Client: The binder covers a mixed patch of the target: a greasy, leucine-rich helical surface, strand residues with exposed backbone, and loops that carry acidic and basic side chains. The target is an NADH-dependent flavin reductase from Actinomycetes, possibly one domain of it, and the binder is a minibinder of 87 residues.
Target sequence: MAAEVTPEEFRNAMARFPSGVVVVTASCEDDTPRGFTASSFCSVSLEPPLVLVCLADAADSSAVFARCDHFAVSVLAPEHQPLALLFATKGADKFSDALLQPSPFGLPTVREAPVQLDCAAYARYPAGDHTILIGRVTGVRLGEGSPMVYCEREFRRLC
Starting binder sequence: SEVALSPAERRALRILEYMFDGGFDPDRQEADPPGSEDASPEVMAEVSRLLRDLYRSIRTGSNAGMSPADSQIVDRLRELHDRLMSR

Structure prediction before any mutation:
């Protein structure tokens, strides 16, 4: 038996798993911000408080996130869907127009996100065509909005 | 279930379902999609601006659903998307 799971079969299977959507942001040493959209976010540890997110090695942002000491995670609400699309788009101008607000630690975060996390980079692990970026959570802010759900390649309501 | 959504969330959902039903993939993460290597910087700048404008419109608009301005933004985004995907 030599059959392989195709990328399309794999994506179809993963699309059946409901997830949240996050925007992850960091700054270069020259204060130039970078950011990306991901659904591959989860908690890792309580003590210390760790989260992970997976970043494609082919992403324009990968070099910044390979070296950054800090990053921020914003869990999105449905009203943030245009930002989710923007931060998933190669070559997009993500940071004009002051759409984001600085965290207390100077990183861009999504305004009124249900959850904002400040992270210190903790570890990085290559895994296939992605890197698992682990962050130690150093700050938490909770907003009033409901989180967005992504399932079957569509945005879904919680009910 | 729709009762649980805020007016802004409902507006955003309806606009995006209209515009991108079945087309969004958050795991793309800025990777080069098939056929995108020929996209001009001018087209990508316009896509960026339209998405930023749409977000601002959703955040500041009424709860009456999609406005004429939102519809124009969505139509322009659909046109650009179709051109990029037809290459």
């Amino acid at each position: 038996m030599a059959a392989e799971v195709t990328p399309e079969e794999f994506r179809n299977a993963m699309a059946r798993f409901p997830s949240g959507v996050v925007v992850v942001t960091a700054s270069c040493e020259d204060d130039t911000p970078r950011g990306f959209t991901a659904s591959s976010f989860c908690s890792v540890s309580l003590e210390p408080p760790l989260v992970l997110v997976c970043l494609a090695d082919a992403a324009d942002s990968s070099a910044v996130f390979a070296r950054c000491d800090h990053f921020a995670v914003s869990v999105l609400a449905p009203e943030h869907q245009p930002l989710a699309l923007l931060f998933a788009t190669k070559g997009a101008d993500k940071f004009s127009d002051a759409l984001l607000q600085p965290s207390p630690f100077g990183l861009p975060t999504v305004r009124e996100a249900p959850v904002q996390l400040d992270c210190a980079a903790y570890a990085r692990y290559p895994a296939g065509d992605h890197t698992i970026l682990i962050g130690r959570v150093t700050g938490v802010r909770l907003g009033e909005g409901s989180p967005m759900v992504y399932c079957e390649r569509e945005f879904r309501r919680l009910c | 279930s729709e009762v649980a959504l805020s007016p802004a969330e409902r507006r955003a959902l309806r606009i995006l379902e209209y515009m991108f039903d079945g087309g969004f993939d958050p795991d793309r993460q800025e990777a080069d999609p098939p056929g995108s290597e020929d996209a001009s910087p001018e087209v990508m700048a316009e896509v960026s601006r339209l998405l930023r404008d749409l977000y601002r419109s959703i955040r500041t608009g009424s709860n009456a659903g999609m406005s004429p301005a939102d519809s124009q933004i969505v139509d322009r985004l659909r046109e650009l998307h179709d051109r990029l995907m037809s290459r």
What holds the two together at the start?

Consultant: Every structure and every binding effect we discuss is computed, not measured. In the starting model, the binder's F20, L51 and Y55 lie against the greasy helical surface, which includes the target's P82, L83, L85 and L86. Binder F24 reaches the target's Y150 and F155. In the loop between the binder's first two helices, Q29 meets the strands and E30 meets a polar corner around the target's D60, S61 and K94. On the second helix, R52 faces the target's acidic D93 and D97. This design is the first parent sequence.

Client: Trial 1 is E30G/R52E, one mutation in that loop and one on the second helix. Describe the change in predicted affinity.

Consultant: Predicted affinity falls. In the parent sequence, the E30 side chain hydrogen-bonds to the target's S61 and to the backbone of D60 and S61, and it forms a salt bridge with K94. R52 forms salt bridges with the target's D93 and D97. The variant has no pose reliable enough to show what replaces these contacts. Charge is a plausible reason: glycine offers nothing to K94, and glutamate has the same sign as D93 and D97. The two effects can't be separated here. The parent sequence stays.

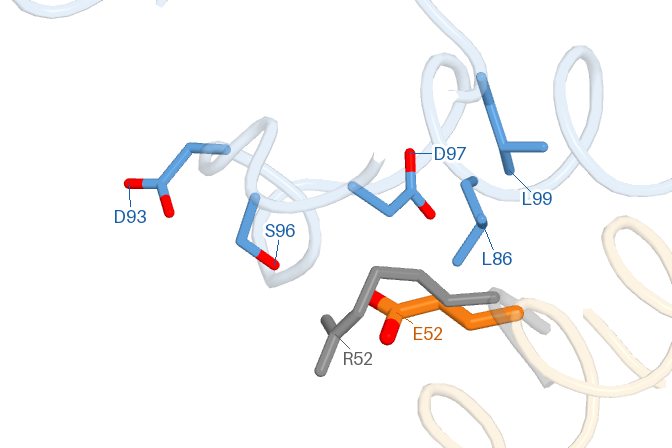
Close-up of R52E, with the old side chain in gray, the new one in orange and the target's L86, D93, S96, D97 and L99 in blue. Each close-up shows one of several predicted models, with close polar atoms joined by dashes; the description keeps to bonds found in a majority of the models.

Client: Trial 2 is L13A/R59F. L13 is on the first helix and R59 on the second. Should this variant bind the target worse than the parent sequence?

Consultant: Yes, much worse, according to the prediction. L13 only grazes the target's Q81 and F155, while R59 forms a salt bridge with the target's E112. Again the variant can't be placed with confidence, so its own contacts are unknown. Phenylalanine has no charge to pair with E112, which may contribute, but L13A came along with it and the loss can't be assigned. The parent sequence is unchanged.

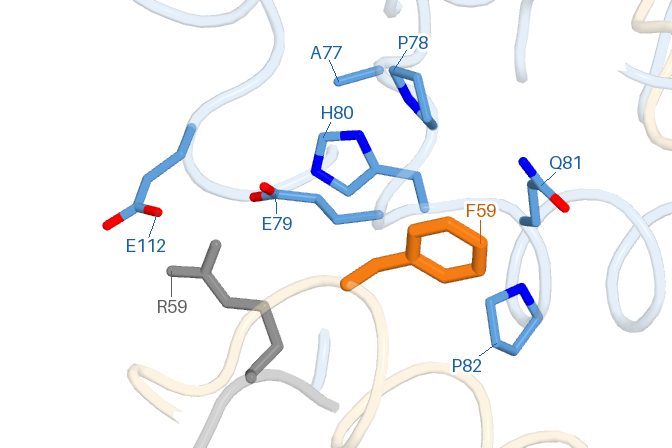
Close-up of R59F, laid onto the earlier design's pose, with the target's E79, H80, Q81, P82 and E112 among the residues drawn.

Client: Trial 3 is G22Y/E30V, both in the loop after the first helix. How would the pair change the interaction with the target?

Consultant: It is predicted to weaken it greatly. G22 has only slight contact with the target's R153. E30 has the hydrogen bonds and the salt bridge to K94 described earlier. No trustworthy pose emerges for the variant. Valine can neither pair with K94 nor hydrogen-bond through its side chain, which would fit the loss, though the bulky tyrosine at 22 could matter too. The parent sequence carries on as it was.

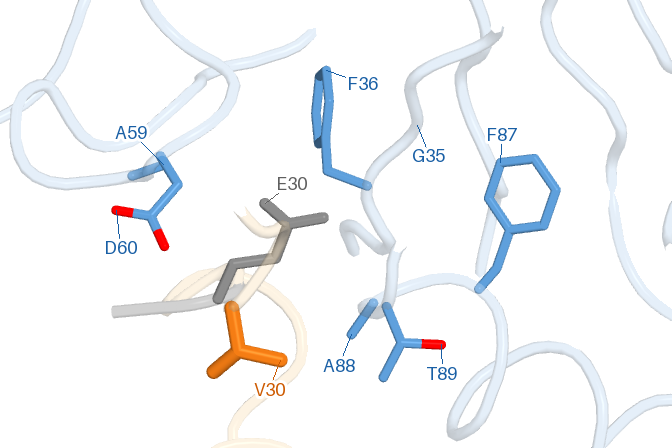
Close-up of E30V, with the target's F36, A59, D60, F87, A88 and T89 among the residues drawn.

Client: Trial 4 is M44Q, a single mutation at the start of the second helix. Does it favour binding or disfavour it?

Consultant: It favours it, strongly, in the prediction. M44 only brushes the target's T89, K90 and G91, and Q44 has no lasting contact with the target at all. The whole pose shifts: F20 now packs on the target's Q81 and L51 on P82, while F24 loses Y150 and D32 loses its salt bridge with K90. Glutamine may simply suit an exposed position better than a greasy methionine, but the contacts alone don't explain so large a gain. M44Q is carried into the new parent sequence.

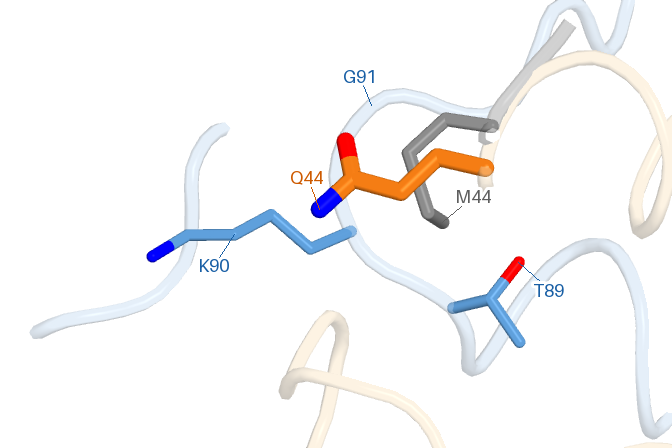
Close-up of M44Q, with the target's T89, K90 and G91 drawn.

Client: Trial 5 is L84Y, on the third helix. Tell me what it does to affinity for the target.

Consultant: It lowers it by a wide margin, as modelled. L84 lightly touches the target's Q81 and F155, and Y84 keeps no steady contact. Elsewhere, M19 loses the target's L85, F20 loses Q81 and E30 loses F36, although F24 regains Y150. Tyrosine is larger and more polar than leucine, so it may fit this position poorly. The mutation is dropped.

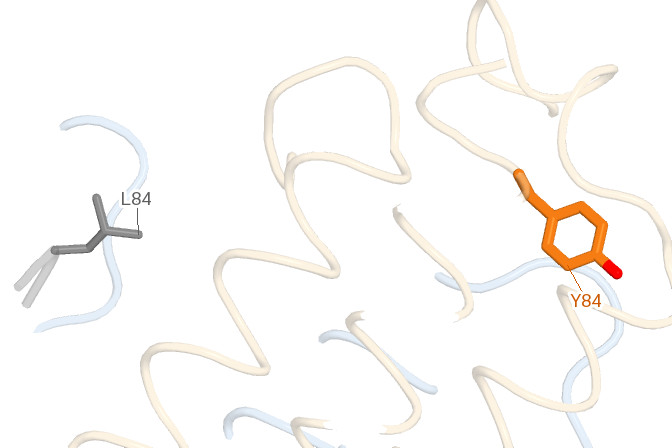
Close-up of L84Y, with the old binder laid onto the new pose and no target residue close enough to be drawn.

Client: Trial 6 is Q29N, in the loop that meets the strands. Describe the change in predicted affinity.

Consultant: Predicted affinity rises. The Q29 side chain packs on the target's F36, L55 and A56 and hydrogen-bonds to the backbone of C54 and A56. N29 still packs on F36 and L55, and its side chain now hydrogen-bonds to the backbone of T37 as well as C54 and A56. Asparagine keeps the same amide group on a shorter side chain, which may suit this exposed backbone. Around it, F24 packs on Y150 again, while E30 loses a backbone hydrogen bond with A88. Q29N joins M44Q in the parent sequence.

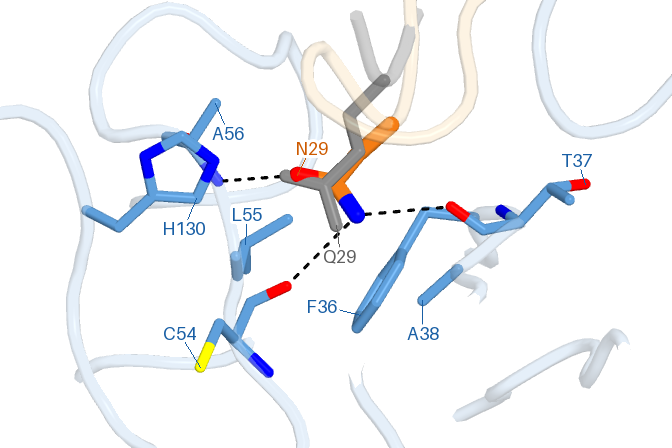
Close-up of Q29N, with the target's F36, T37, C54, L55, A56 and H130 among the residues drawn.

Client: Trial 7 is D27Y, two positions earlier in the same loop. Should this variant bind worse than the parent sequence?

Consultant: Yes, far worse, by prediction. D27 contributes a hydrogen bond from its own backbone to the target's H130. Y27 keeps that bond and also packs on the target's F10, R11 and H130, so it gains local contact. The cost appears elsewhere: F24 loses the target's L85, P26 loses S39 and R52 loses D93. The bulky ring may be pushing the neighbouring contacts out of place. The parent sequence stands.

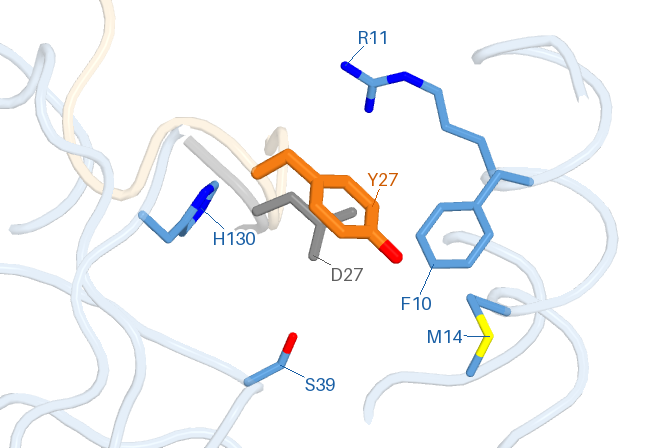
Close-up of D27Y, with the target's F10, R11, M14, S39 and H130 drawn.

Client: Trial 8 is D32K/L54A. D32 is at the end of the loop and L54 on the second helix. How would the two change the interaction?

Consultant: Together they are expected to strengthen it. D32 barely meets the target's K90, and the same is true of K32, despite the matching charges. L54 packs on the target's P82, and the smaller A54 still does. The backbone of F20 also gains a hydrogen bond to the target's Q81. These contacts don't show why the pair helps, or which mutation matters more. Both enter the parent sequence.

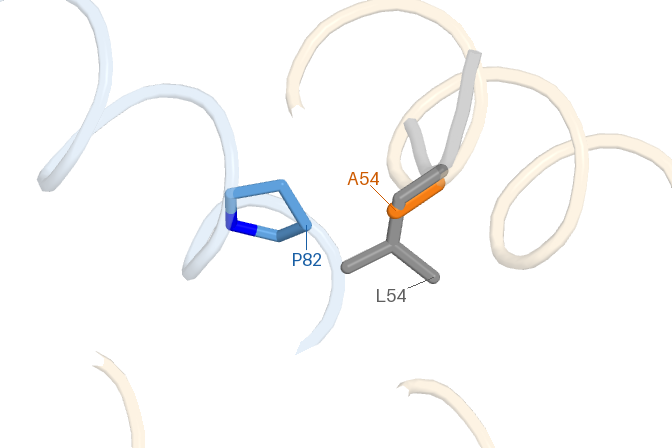
Close-up of L54A, with the target's P82 drawn.

Client: Trial 9 is F20A, on the first helix, facing the greasy surface. Does it favour binding or disfavour it?

Consultant: It disfavours it, heavily, in the prediction. F20 packs on the target's Q81, P82 and L85, and its backbone hydrogen-bonds to Q81. A20 only skims Q81, L85 and F155, and that backbone bond is gone. The likely reason is size: alanine is too small to cover what the aromatic ring covers. F20 remains in the parent sequence.

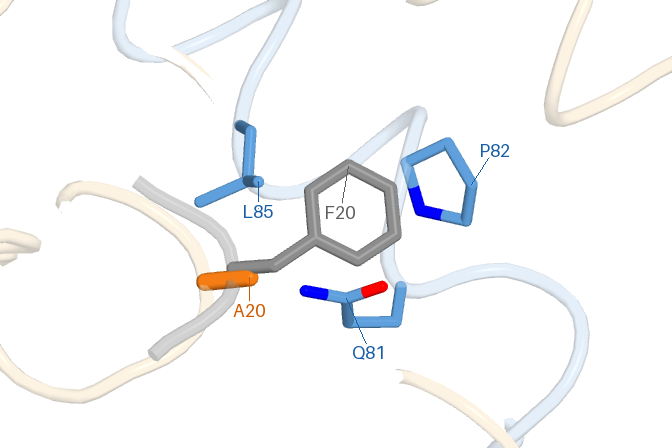
Close-up of F20A, with the target's Q81, P82 and L85 drawn.

Client: Trial 10 is N29I, at the position already changed from glutamine to asparagine. Tell me what it does to affinity for the target.

Consultant: It lowers it sharply, as computed. The N29 side chain hydrogen-bonds to the target's backbone at T37, C54 and A56 and packs on F36 and L55. I29 loses all of this and just touches A88. E30 also loses the target's F36, and R52 loses D93. Isoleucine's side chain can't form hydrogen bonds, which probably explains much of the drop. N29 stays.

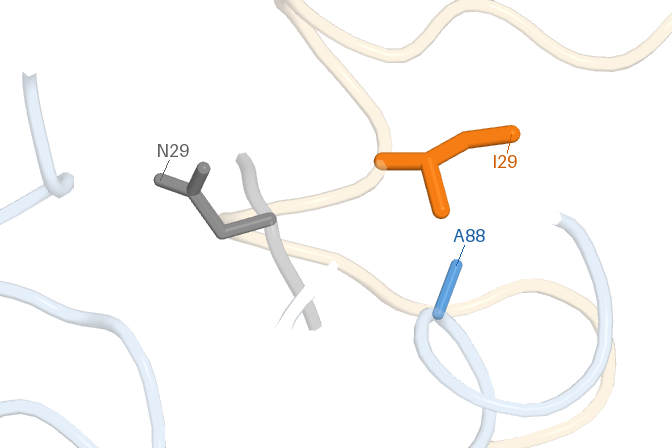
Close-up of N29I, with the old binder laid onto the new pose and the target's A88 drawn.

Client: Trial 11 is A31Y, next to E30 in the loop. Describe the change in predicted affinity.

Consultant: Predicted affinity holds steady. The backbone of A31 hydrogen-bonds with the target's backbone at A88 and K90, and Y31 preserves both bonds. The new ring also packs on A88, but the added contact brings no predicted benefit. Because the key bonds come from the backbone, the side chain may matter less here. The parent sequence keeps A31.

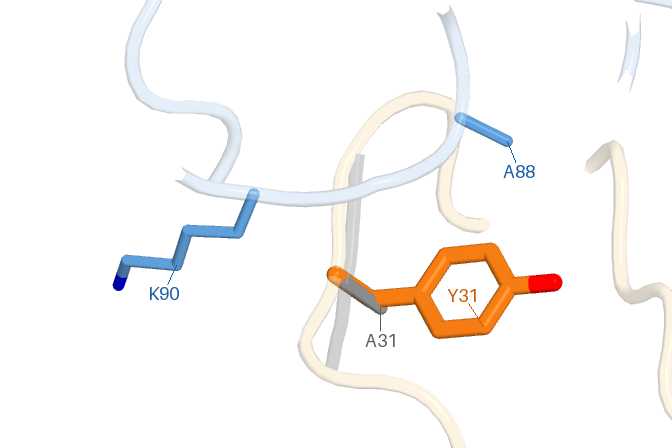
Close-up of A31Y, with the target's A88 and K90 drawn.

Client: Trial 12 is D27N, returning to the position where tyrosine was tried. Should it bind worse than the parent sequence?

Consultant: No, about the same, by prediction. The backbone hydrogen bond to the target's H130 is present before and after. Asparagine is close to aspartate in size but uncharged, so the negative charge seems to count for little here. The parent sequence is unchanged.

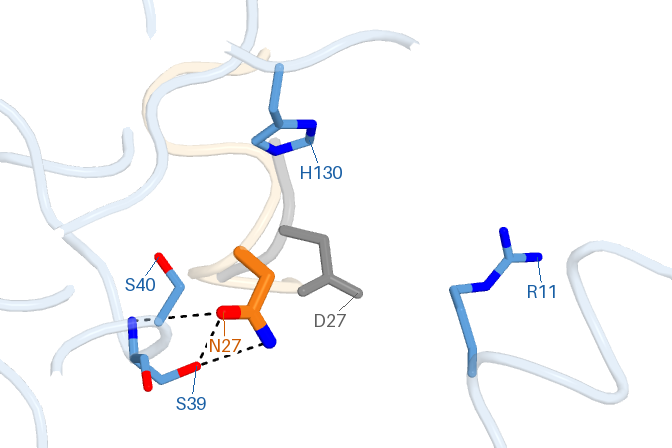
Close-up of D27N, with the target's R11, S39, S40 and H130 drawn.

Client: Trial 13 is M19F/S48E, on the first and second helices. How would the pair change the interaction?

Consultant: It would weaken it severely, the model suggests. M19 packs on the target's L85, and F19 does the same. S48 packs on the target's A92, whereas E48 moves to L86. Glutamate's charge may be unwelcome near the acidic D93, but the contacts don't settle the matter, and neither mutation is tested alone. Neither is kept.

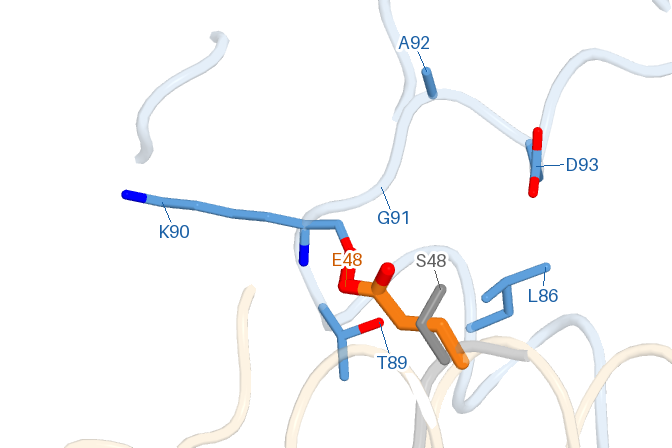
Close-up of S48E, with the target's L86, T89, K90, G91, A92 and D93 drawn.

Client: Trial 14 is A31F/R87I, one in the loop and one near the binder's C-terminus. Does the pair favour binding or disfavour it?

Consultant: It disfavours it, by a large predicted margin. A31 has its two backbone hydrogen bonds with the target's A88 and K90. R87 forms a salt bridge with the target's E154, though it also lies near the like-charged R156. The variant's pose is too uncertain to read. Isoleucine can't pair with E154, a possible cause, but A31F is not tested separately. The parent sequence stays.

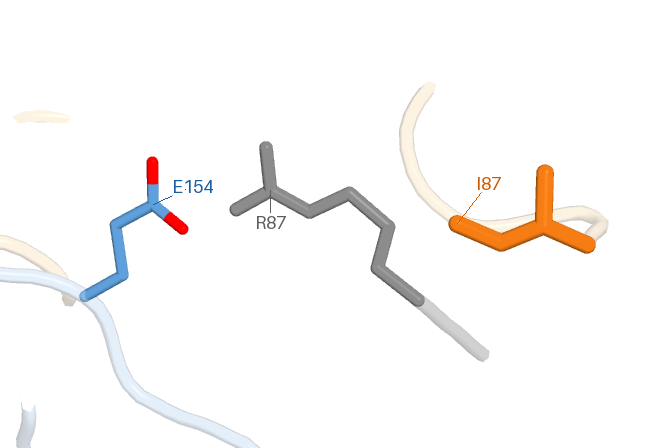
Close-up of R87I, laid onto the earlier design's pose, with the target's E154 drawn.

Client: Trial 15 is E30G on its own. Tell me what it does to affinity for the target.

Consultant: It lowers it drastically, in the prediction. E30 packs on the target's F36, hydrogen-bonds to S61 and to the backbone of D60 and S61, and pairs with K94, all despite sitting close to the acidic D60. G30 has no stable contact with the target, and N29 loses F36 and its bonds to T37 and C54. With no side chain, glycine can't replace the charge or the hydrogen bonds. E30 is retained.

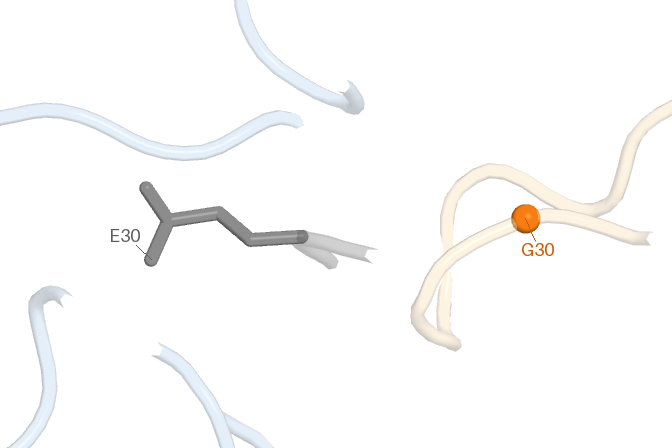
Close-up of E30G, with the old binder laid onto the new pose and no target residue close enough to be drawn.

Client: Trial 16 is F24Q/E30G, which adds a second loop mutation to the one just discussed. Describe the change in predicted affinity.

Consultant: Predicted affinity falls steeply. F24 packs on the target's L85, A88, Y150 and F155, and its backbone hydrogen-bonds to Y150. Q24 keeps L85 and A88 and gains a side-chain bond to the backbone of A88, but loses Y150 and F155. G30 has only a backbone bond to K90. E30G alone already brings a large predicted loss, so the share due to F24Q remains open. The parent sequence is not changed.

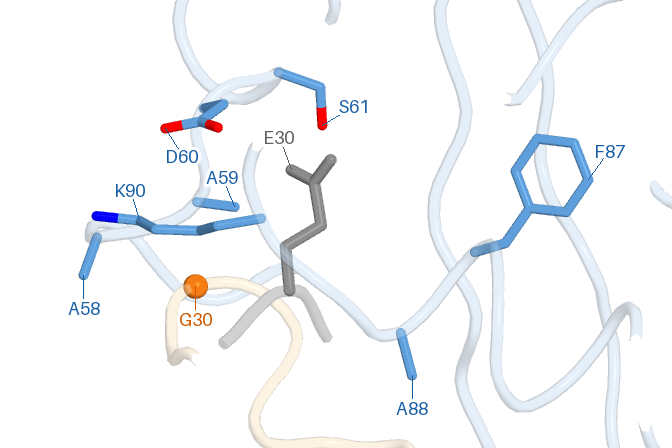
Close-up of E30G in the F24Q/E30G variant, with the target's A59, D60, S61, A88 and K90 among the residues drawn.

Client: Which design stands as the best, and how does it compare with the start?

Consultant: It is the parent sequence from trial 8, which carries Q29N, D32K, M44Q and L54A. It is predicted to bind far better than the starting design, and its modelled interface is a confident one.
Final binder sequence: SEVALSPAERRALRILEYMFDGGFDPDRNEAKPPGSEDASPEVQAEVSRLLRDAYRSIRTGSNAGMSPADSQIVDRLRELHDRLMSR

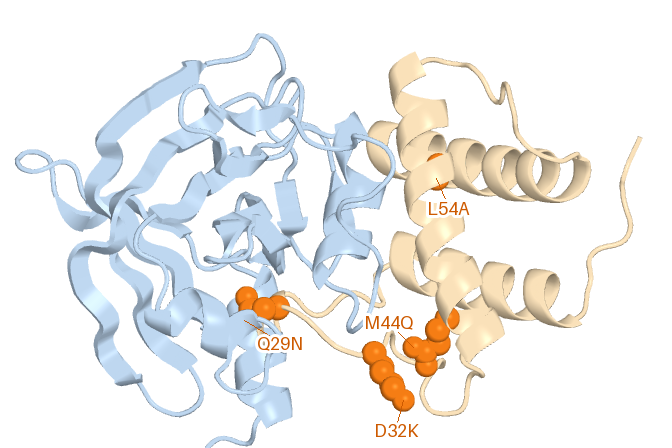
The whole final complex, with the target in pale blue, the binder in pale orange and the side chains that differ from the start as orange spheres.

Client: What, then, does this target want from a binder?

Consultant: The predictions favor a large aromatic at 20, against the target's Q81, P82 and L85; alanine there is too small. At 29 they favor a side chain that can hydrogen-bond to the strand backbone, with asparagine ahead of glutamine and isoleucine far behind. At 30 they favor glutamate, which serves S61, K94 and the backbone of D60 and S61. Glycine alone is costly there, and valine did badly alongside G22Y.

Position 27 accepts aspartate or asparagine but not a bulky tyrosine, even though tyrosine adds contacts of its own. Position 31 tolerates tyrosine without gaining from it. Leucine is preferred to tyrosine at 84, and glutamine to methionine at 44, where direct contact is minimal.

Other lessons are less certain because mutations came in pairs. Keeping arginine at 52, 59 and 87, opposite the target's acidic D93 and D97, E112 and E154, is sensible on charge grounds, but no trial isolates any of them. The same caution applies to F24, and to the gain shared by D32K and L54A. Overall, the predictions advise against removing charge or hydrogen-bonding groups where the target needs a partner, and against judging a mutation only by the contacts it adds.